User: The target is a DUF1840 domain-containing protein from Betaproteobacteria: MLVKFTSSTSGQIMMFAPVARQLLEIVGKDCNARGVITTEQLPDAIHRLREASADAKNPDHAEAVSPDENEDAKESVHVGLGQRAYPLIELLEWTRKEDGYVLWEASGDF
The starting binder is a nanobody: DVQLVESGGGLVQPGGSLRLSCAASESDFSTYFMAWYRQGPGEQRELVAVIDPKGKTNYADSVKGRFTISRDNAKNMVYLLMSNLRPEDTAVYYCNRHDDGPWGQGTQVTVSS

Predicted structure:
Amino acid sequence: MLVKFTSSTSGQIMMFAPVARQLLEIVGKDCNARGVITTEQLPDAIHRLREASADAKNPDHAEAVSPDENEDAKESVHVGLGQRAYPLIELLEWTRKEDGYVLWEASGDF
Amino acid sequence: DVQLVESGGGLVQPGGSLRLSCAASESDFSTYFMAWYRQGPGEQRELVAVIDPKGKTNYADSVKGRFTISRDNAKNMVYLLMSNLRPEDTAVYYCNRHDDGPWGQGTQVTVSS
Repeated sequence: MLVKFTSSTSGQIMMFAPVARQLLEIVGKDCNARGVITTEQLPDAIHRLREASADAKNPDHAEAVSPDENEDAKESVHVGLGQRAYPLIELLEWTRKEDGYVLWEASGDF
Repeated sequence: DVQLVESGGGLVQPGGSLRLSCAASESDFSTYFMAWYRQGPGEQRELVAVIDPKGKTNYADSVKGRFTISRDNAKNMVYLLMSNLRPEDTAVYYCNRHDDGPWGQGTQVTVSS
């Protein structure tokens, strides 16, 4: 299942539902088939996503010191929370600069 | 059960116009993002137009310049003015909040000669 995020002022991005669920839960949203991150909610949403991404990238704080992760570092970096969140964070930041909002749509709740 | 009543659909020739109406029974109607969606035969429901509480609109590329969404917060109404209709606009049209809520029955629009 794909979830489409559409900015009212910028572009759109798509991601798989498991990734979208993880990010929207961080933002504090229910994963209904339709939703909005309003203009007023953008600053807090960006902050929450950046905090969660920073925690995942900091091995000392997130207990990410795992010998097995470093042996497949390229794969670990590609599946890390920071890498998954980055496209949404960028969309939200560009939208915030224009006082816009971001919609999402999926074929069902996820 | 049904909180949304769509109306105004019908059979119309290509190039014609229709105005769809949506009556909502939400006490906080003026605070919601409202939208029109459509579902063609064998297709998934797709977003057509959105209007925020302040009247800012967003449209699907396929209808931009032809459709106009509007709202009347005093009457709890949402409208979709459809102009220059094409056969590919044939669908059941639904109104809803763009965050949650049950679907109404919709209103059928058929564009055919």
Where does it sit?

Expert: On the target's strand residues T6, S7, Q12, R34 to V36 and L103 to E105, loop residues S8, D99 and Y101, and helical T39 and E40. Numbering runs sequentially along each chain, without an antibody scheme. Every structure and outcome here is computed rather than measured.

User: If F33I were the only change to the starting binder, would binding remain the same?

Expert: No, it is predicted to fall sharply. In CDR1, F33 rests against the target's V36, T38 and Y101. Isoleucine keeps the hydrophobicity without the flat ring, and the mutant has no reliable pose.

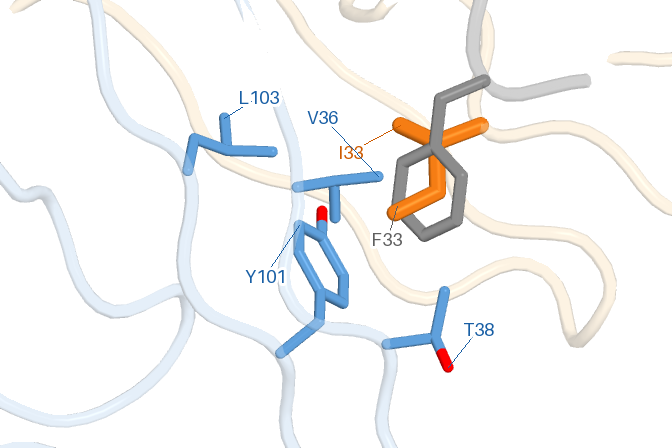
F33I near target V36, T38, Y101 and L103, with the old side chain gray, the new one orange and target residues blue. These views use one predicted model apiece and draw its polar contacts as dashes; some don't hold up in repeat predictions, and the text doesn't count them.

User: Is D52L an upgrade or a downgrade?

Expert: A large predicted downgrade. This CDR2 aspartate lies against the target's Y101. With leucine the binder finds no convincing placement, perhaps because the bulkier side chain fits poorly there.

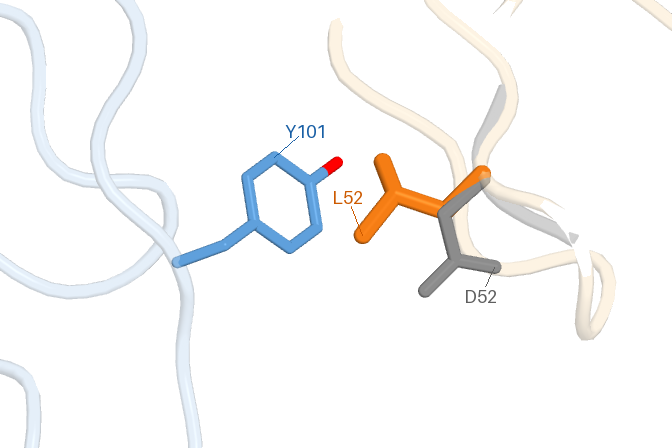
D52L overlaid on the earlier pose, beside target Y101.

User: Does D99Q make the binder stick better?

Expert: No, predicted binding is far worse. The binder's D99, in CDR3, only grazes the target's N32, R34 and G35, yet longer, neutral glutamine leaves the pose uncertain. Such light contacts don't explain the loss.

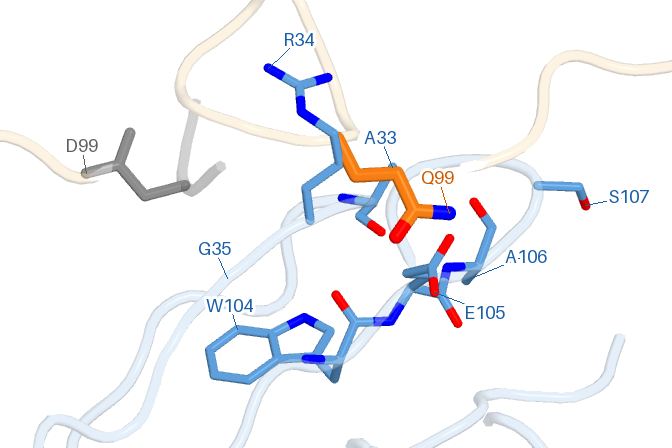
D99Q overlaid on the earlier pose, near target R34, G35 and W104.

User: Describe the consequence of the binder edit D99N.

Expert: Decline, and a steep one in the predictions. Asparagine nearly matches aspartate's shape but also gives no dependable pose, so the charge may matter.

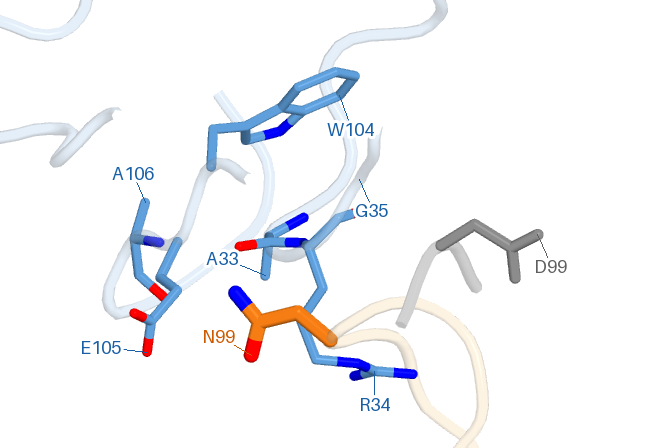
D99N overlaid on the earlier pose, near target R34, G35 and W104.

User: True or false: D100G changes binding very little.

Expert: False; predicted binding improves, and this mutant becomes the running best. D100 in CDR3 only brushes the target's N32 and R34, whereas G100 hydrogen-bonds to R34 through its backbone. Glycine's flexibility probably lets the loop adopt that geometry. The binder's N58 also gains contact with the target's S8.

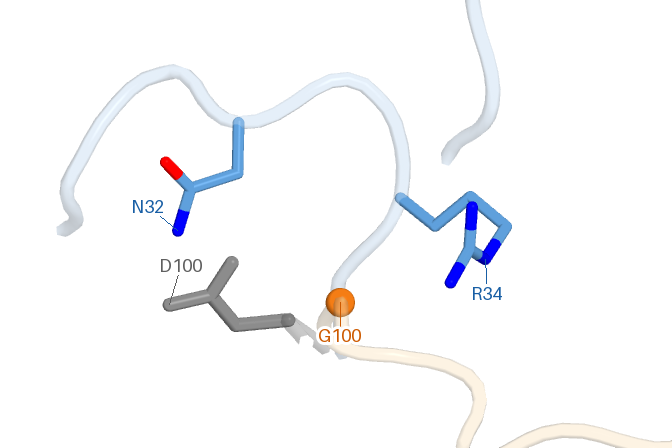
D100G beside target N32 and R34.

User: If D99E were the only difference from the running best, would binding hold?

Expert: No, it is expected to drop heavily. Glutamate keeps the charge, yet no trustworthy pose emerges. Aspartate's short reach and charge together may support the shape of CDR3, though its faint target contacts cannot confirm that.

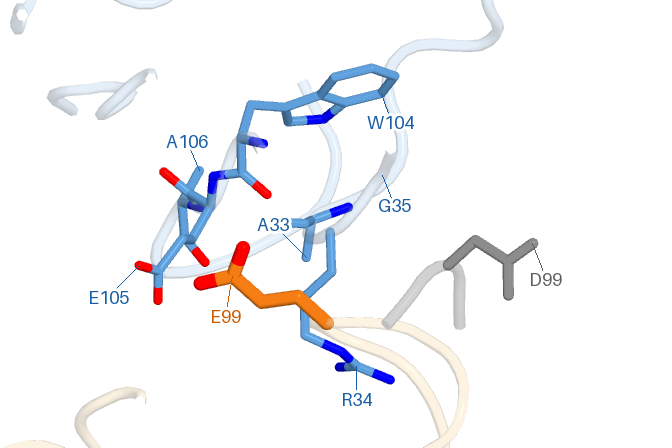
D99E overlaid on the earlier pose, near target R34, G35 and W104.

User: Is D52A an upgrade or a downgrade?

Expert: Neither; a predicted sideways move, so D52 stays. Alanine still rests on the target's Y101, although the binder's F33 loses a contact with target L103. The carboxylate seems dispensable in this design.

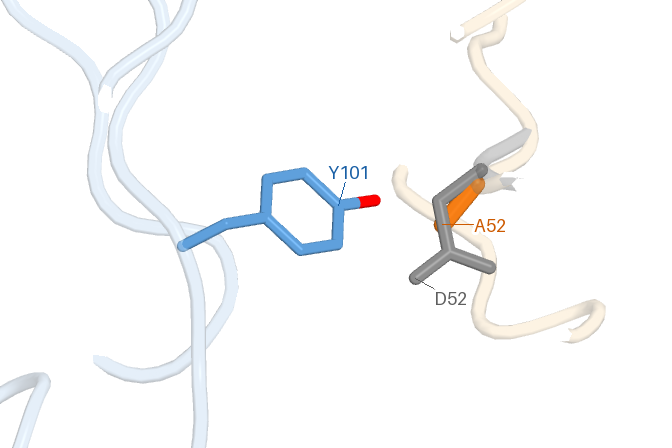
D52A beside target Y101.

User: Does H98Q strengthen binding?

Expert: No, it makes modelled binding much worse. H98 in CDR3 lies against the target's R34, G35, L103 and E105, shares a backbone hydrogen bond with G35, and bonds to the backbone of W104. Glutamine can also hydrogen-bond, but yields no reliable pose, suggesting that the compact ring matters.

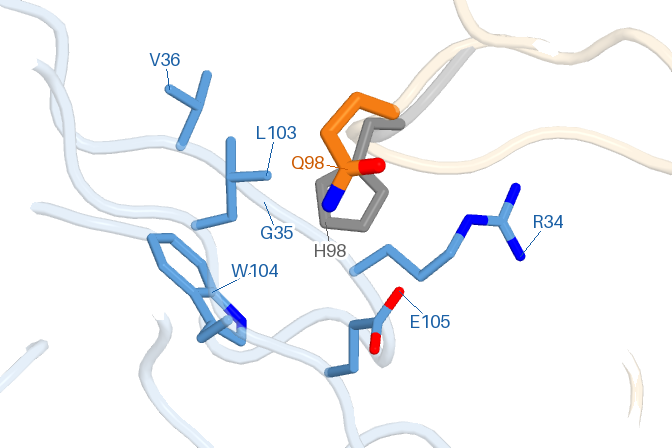
H98Q among target R34, G35, L103, W104 and E105.

User: What does F33T do?

Expert: Improvement, by prediction, and it joins D100G in the running best. F33 covers the target's V36, T38, Y101 and L103. Threonine keeps only V36, while the binder's V50 gains contact with Y101. A small polar residue may let CDR2 settle against the target, but since isoleucine does much worse than phenylalanine, shrinking alone is not the explanation.

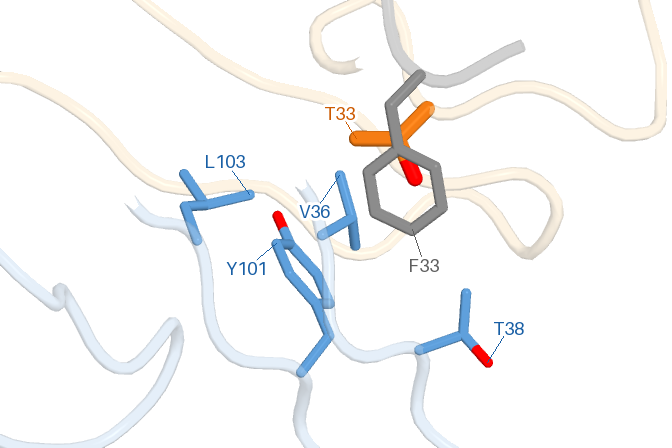
F33T near target V36, T38, Y101 and L103.

User: True or false: D52S makes little difference.

Expert: False; computed binding deteriorates badly. Serine keeps no consistent target contact, giving up Y101, and the binder's K56 loses its hydrogen bond to the backbone of target D99. Alanine's tolerance, seen before F33T, suggests that holding Y101 matters more than polarity.

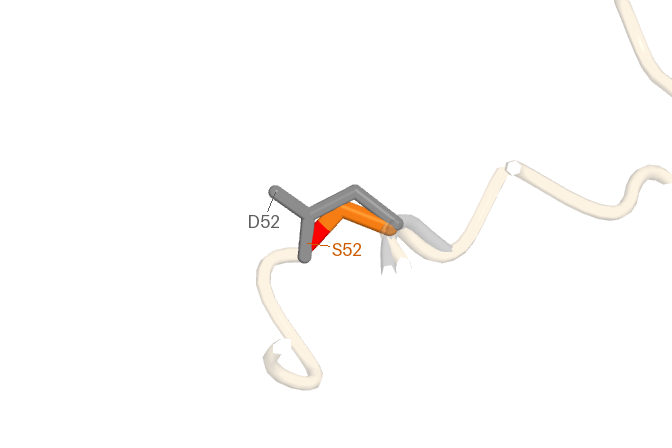
D52S, with the old binder overlaid on the new pose and no target residue close enough to draw.

User: If H98Y were the only change, would binding remain the same?

Expert: No, it is predicted to decrease greatly. Tyrosine keeps the bond to target W104 and adds a backbone bond to R34, but loses V36, E105 and the backbone pairing with G35. The binder's R97 and G100 lose their bonds to R34, and its L47 leaves E105, though K56 gains contact with target D99. The larger ring probably displaces CDR3.

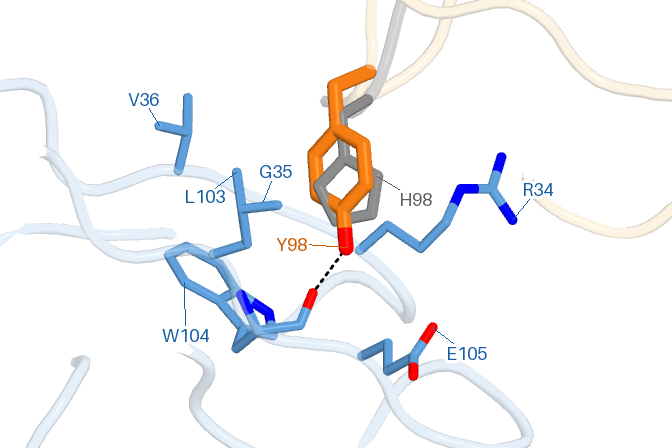
H98Y among target R34, G35, V36, W104 and E105.

User: Is T57A an upgrade or a downgrade?

Expert: Neither, in the predictions, so T57 stays. This CDR2 threonine just skims the target's S8 and Y101, and alanine skims only Y101. There appears to be little to lose.

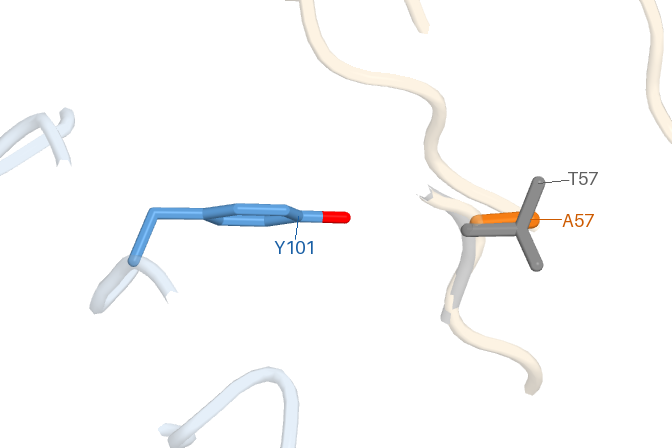
T57A beside target Y101.

User: Does K56Y make the binder hold on better?

Expert: No, expected binding is far weaker. K56 in CDR2 forms a salt bridge with the target's D99 and a hydrogen bond to that residue's backbone. Tyrosine loses both, keeping only the bond from its own backbone to target Y101. This acidic spot seems to need the flexible, positive side chain.

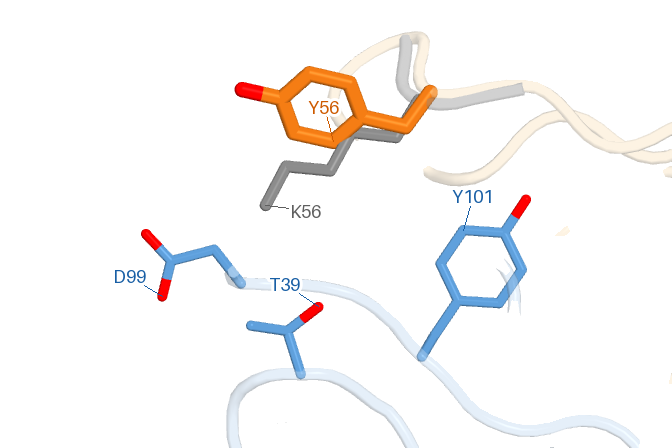
K56Y near target T39, D99 and Y101.

User: Sum up N58E.

Expert: Decline, a large one as modelled. Asparagine and glutamate at this CDR2 position both make only glancing contact with the target's T6, S7, S8 and Y101, so the contacts don't explain it. The added negative charge may be unwelcome.

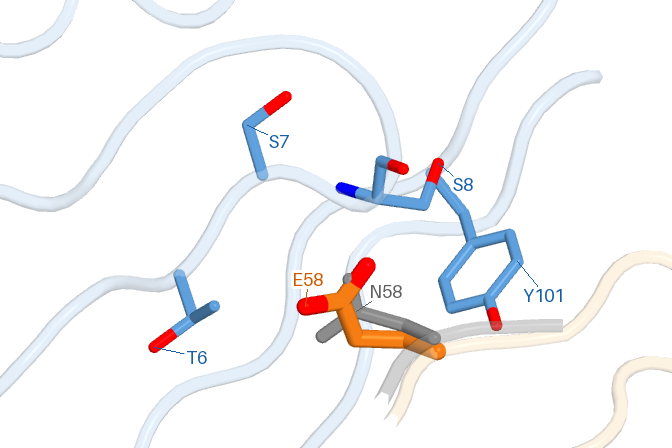
N58E near target T6, S7, S8 and Y101.

User: True or false: T33W leaves binding about where it is.

Expert: False; predicted binding falls a long way. T33 sits against the target's V36, and tryptophan gives no credible pose. Phenylalanine fits here, but the double ring may be too much.

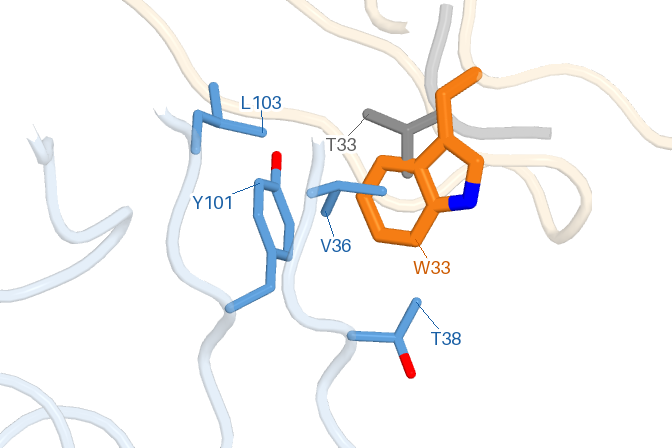
T33W near target V36, T38, Y101 and L103.

User: If N58Y were the only difference, would binding remain the same?

Expert: No, it is predicted to increase, and the edit joins the running best. Where asparagine hardly reaches the target, tyrosine lies against its T6 and S8, and the binder's K56 gains a hydrogen bond to target T39. A broad, uncharged ring plausibly covers these small residues well.

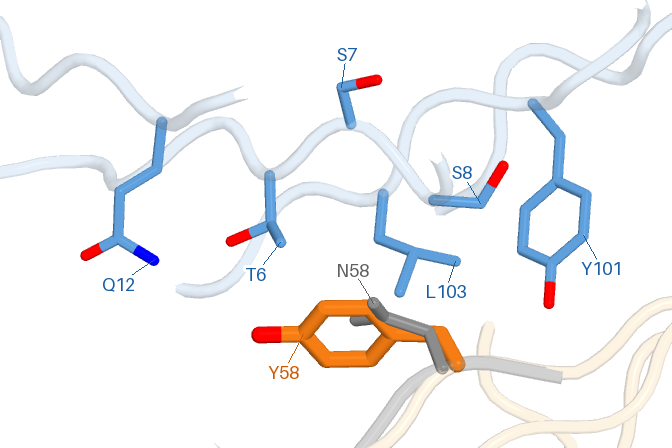
N58Y near target T6, S7, S8 and Y101.

User: With Y58 in place, is H98Y an upgrade or a downgrade?

Expert: A large predicted downgrade. Tyrosine again trades the target's V36, E105 and the G35 backbone pairing for a backbone bond to R34. The binder's Y37 stops packing on R34, its R97 loses its bond there, and its L47 leaves E105. Better contact in CDR2 apparently cannot offset a disturbed CDR3.

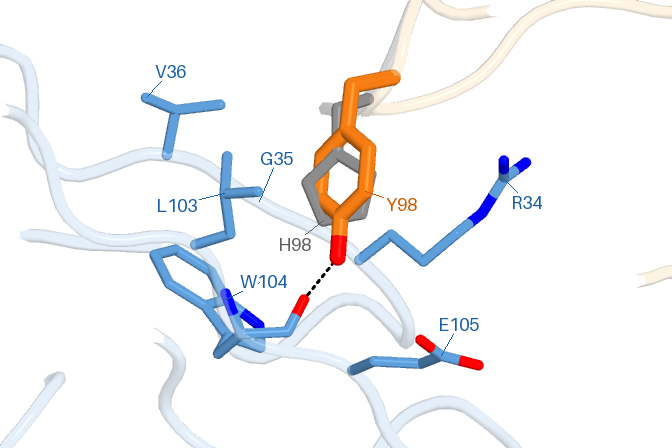
H98Y among target R34, G35, V36, W104 and E105.

User: Which design comes out best?

Expert: F33T+N58Y+D100G, with a confidently modelled interface and far better predicted binding than the start: DVQLVESGGGLVQPGGSLRLSCAASESDFSTYTMAWYRQGPGEQRELVAVIDPKGKTYYADSVKGRFTISRDNAKNMVYLLMSNLRPEDTAVYYCNRHDGGPWGQGTQVTVSS

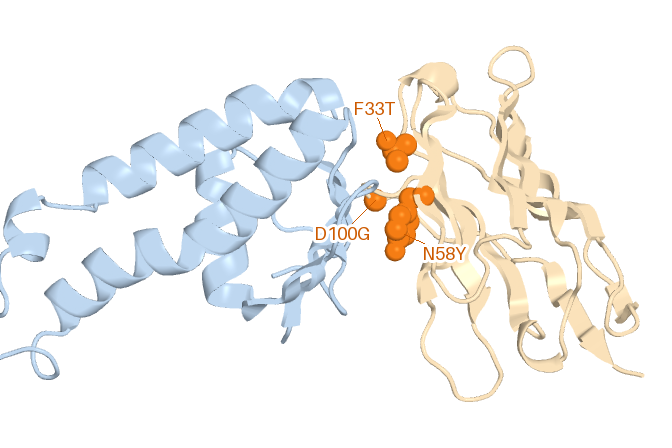
The final complex, with the target pale blue, the binder pale orange and the changed side chains as orange spheres.

User: What does this target want from a binder?

Expert: The predictions favor histidine at binder position 98, lying across the target's R34 to V36, L103 and E105 and hydrogen-bonding to the G35 and W104 backbones. They favor aspartate at 99 and glycine at 100. The target's R34 is held by the backbones of R97 and G100 and by framework Y37 and W103, while framework L47 meets target E105.

In CDR2, they favor lysine at 56 for the target's D99 and T39, and tyrosine at 58 over its T6 and S8. The binder's V50 and D52 rest on target Y101, and its K54 pairs with target E40, though neither V50 nor K54 is varied here. In CDR1, small, polar T33 suits the target's V36.

On the binder, the predictions argue against isoleucine or tryptophan at 33, leucine or serine at 52, tyrosine at 56, glutamate at 58, glutamine or tyrosine at 98, and even close relatives of aspartate at 99, however little that residue touches the target.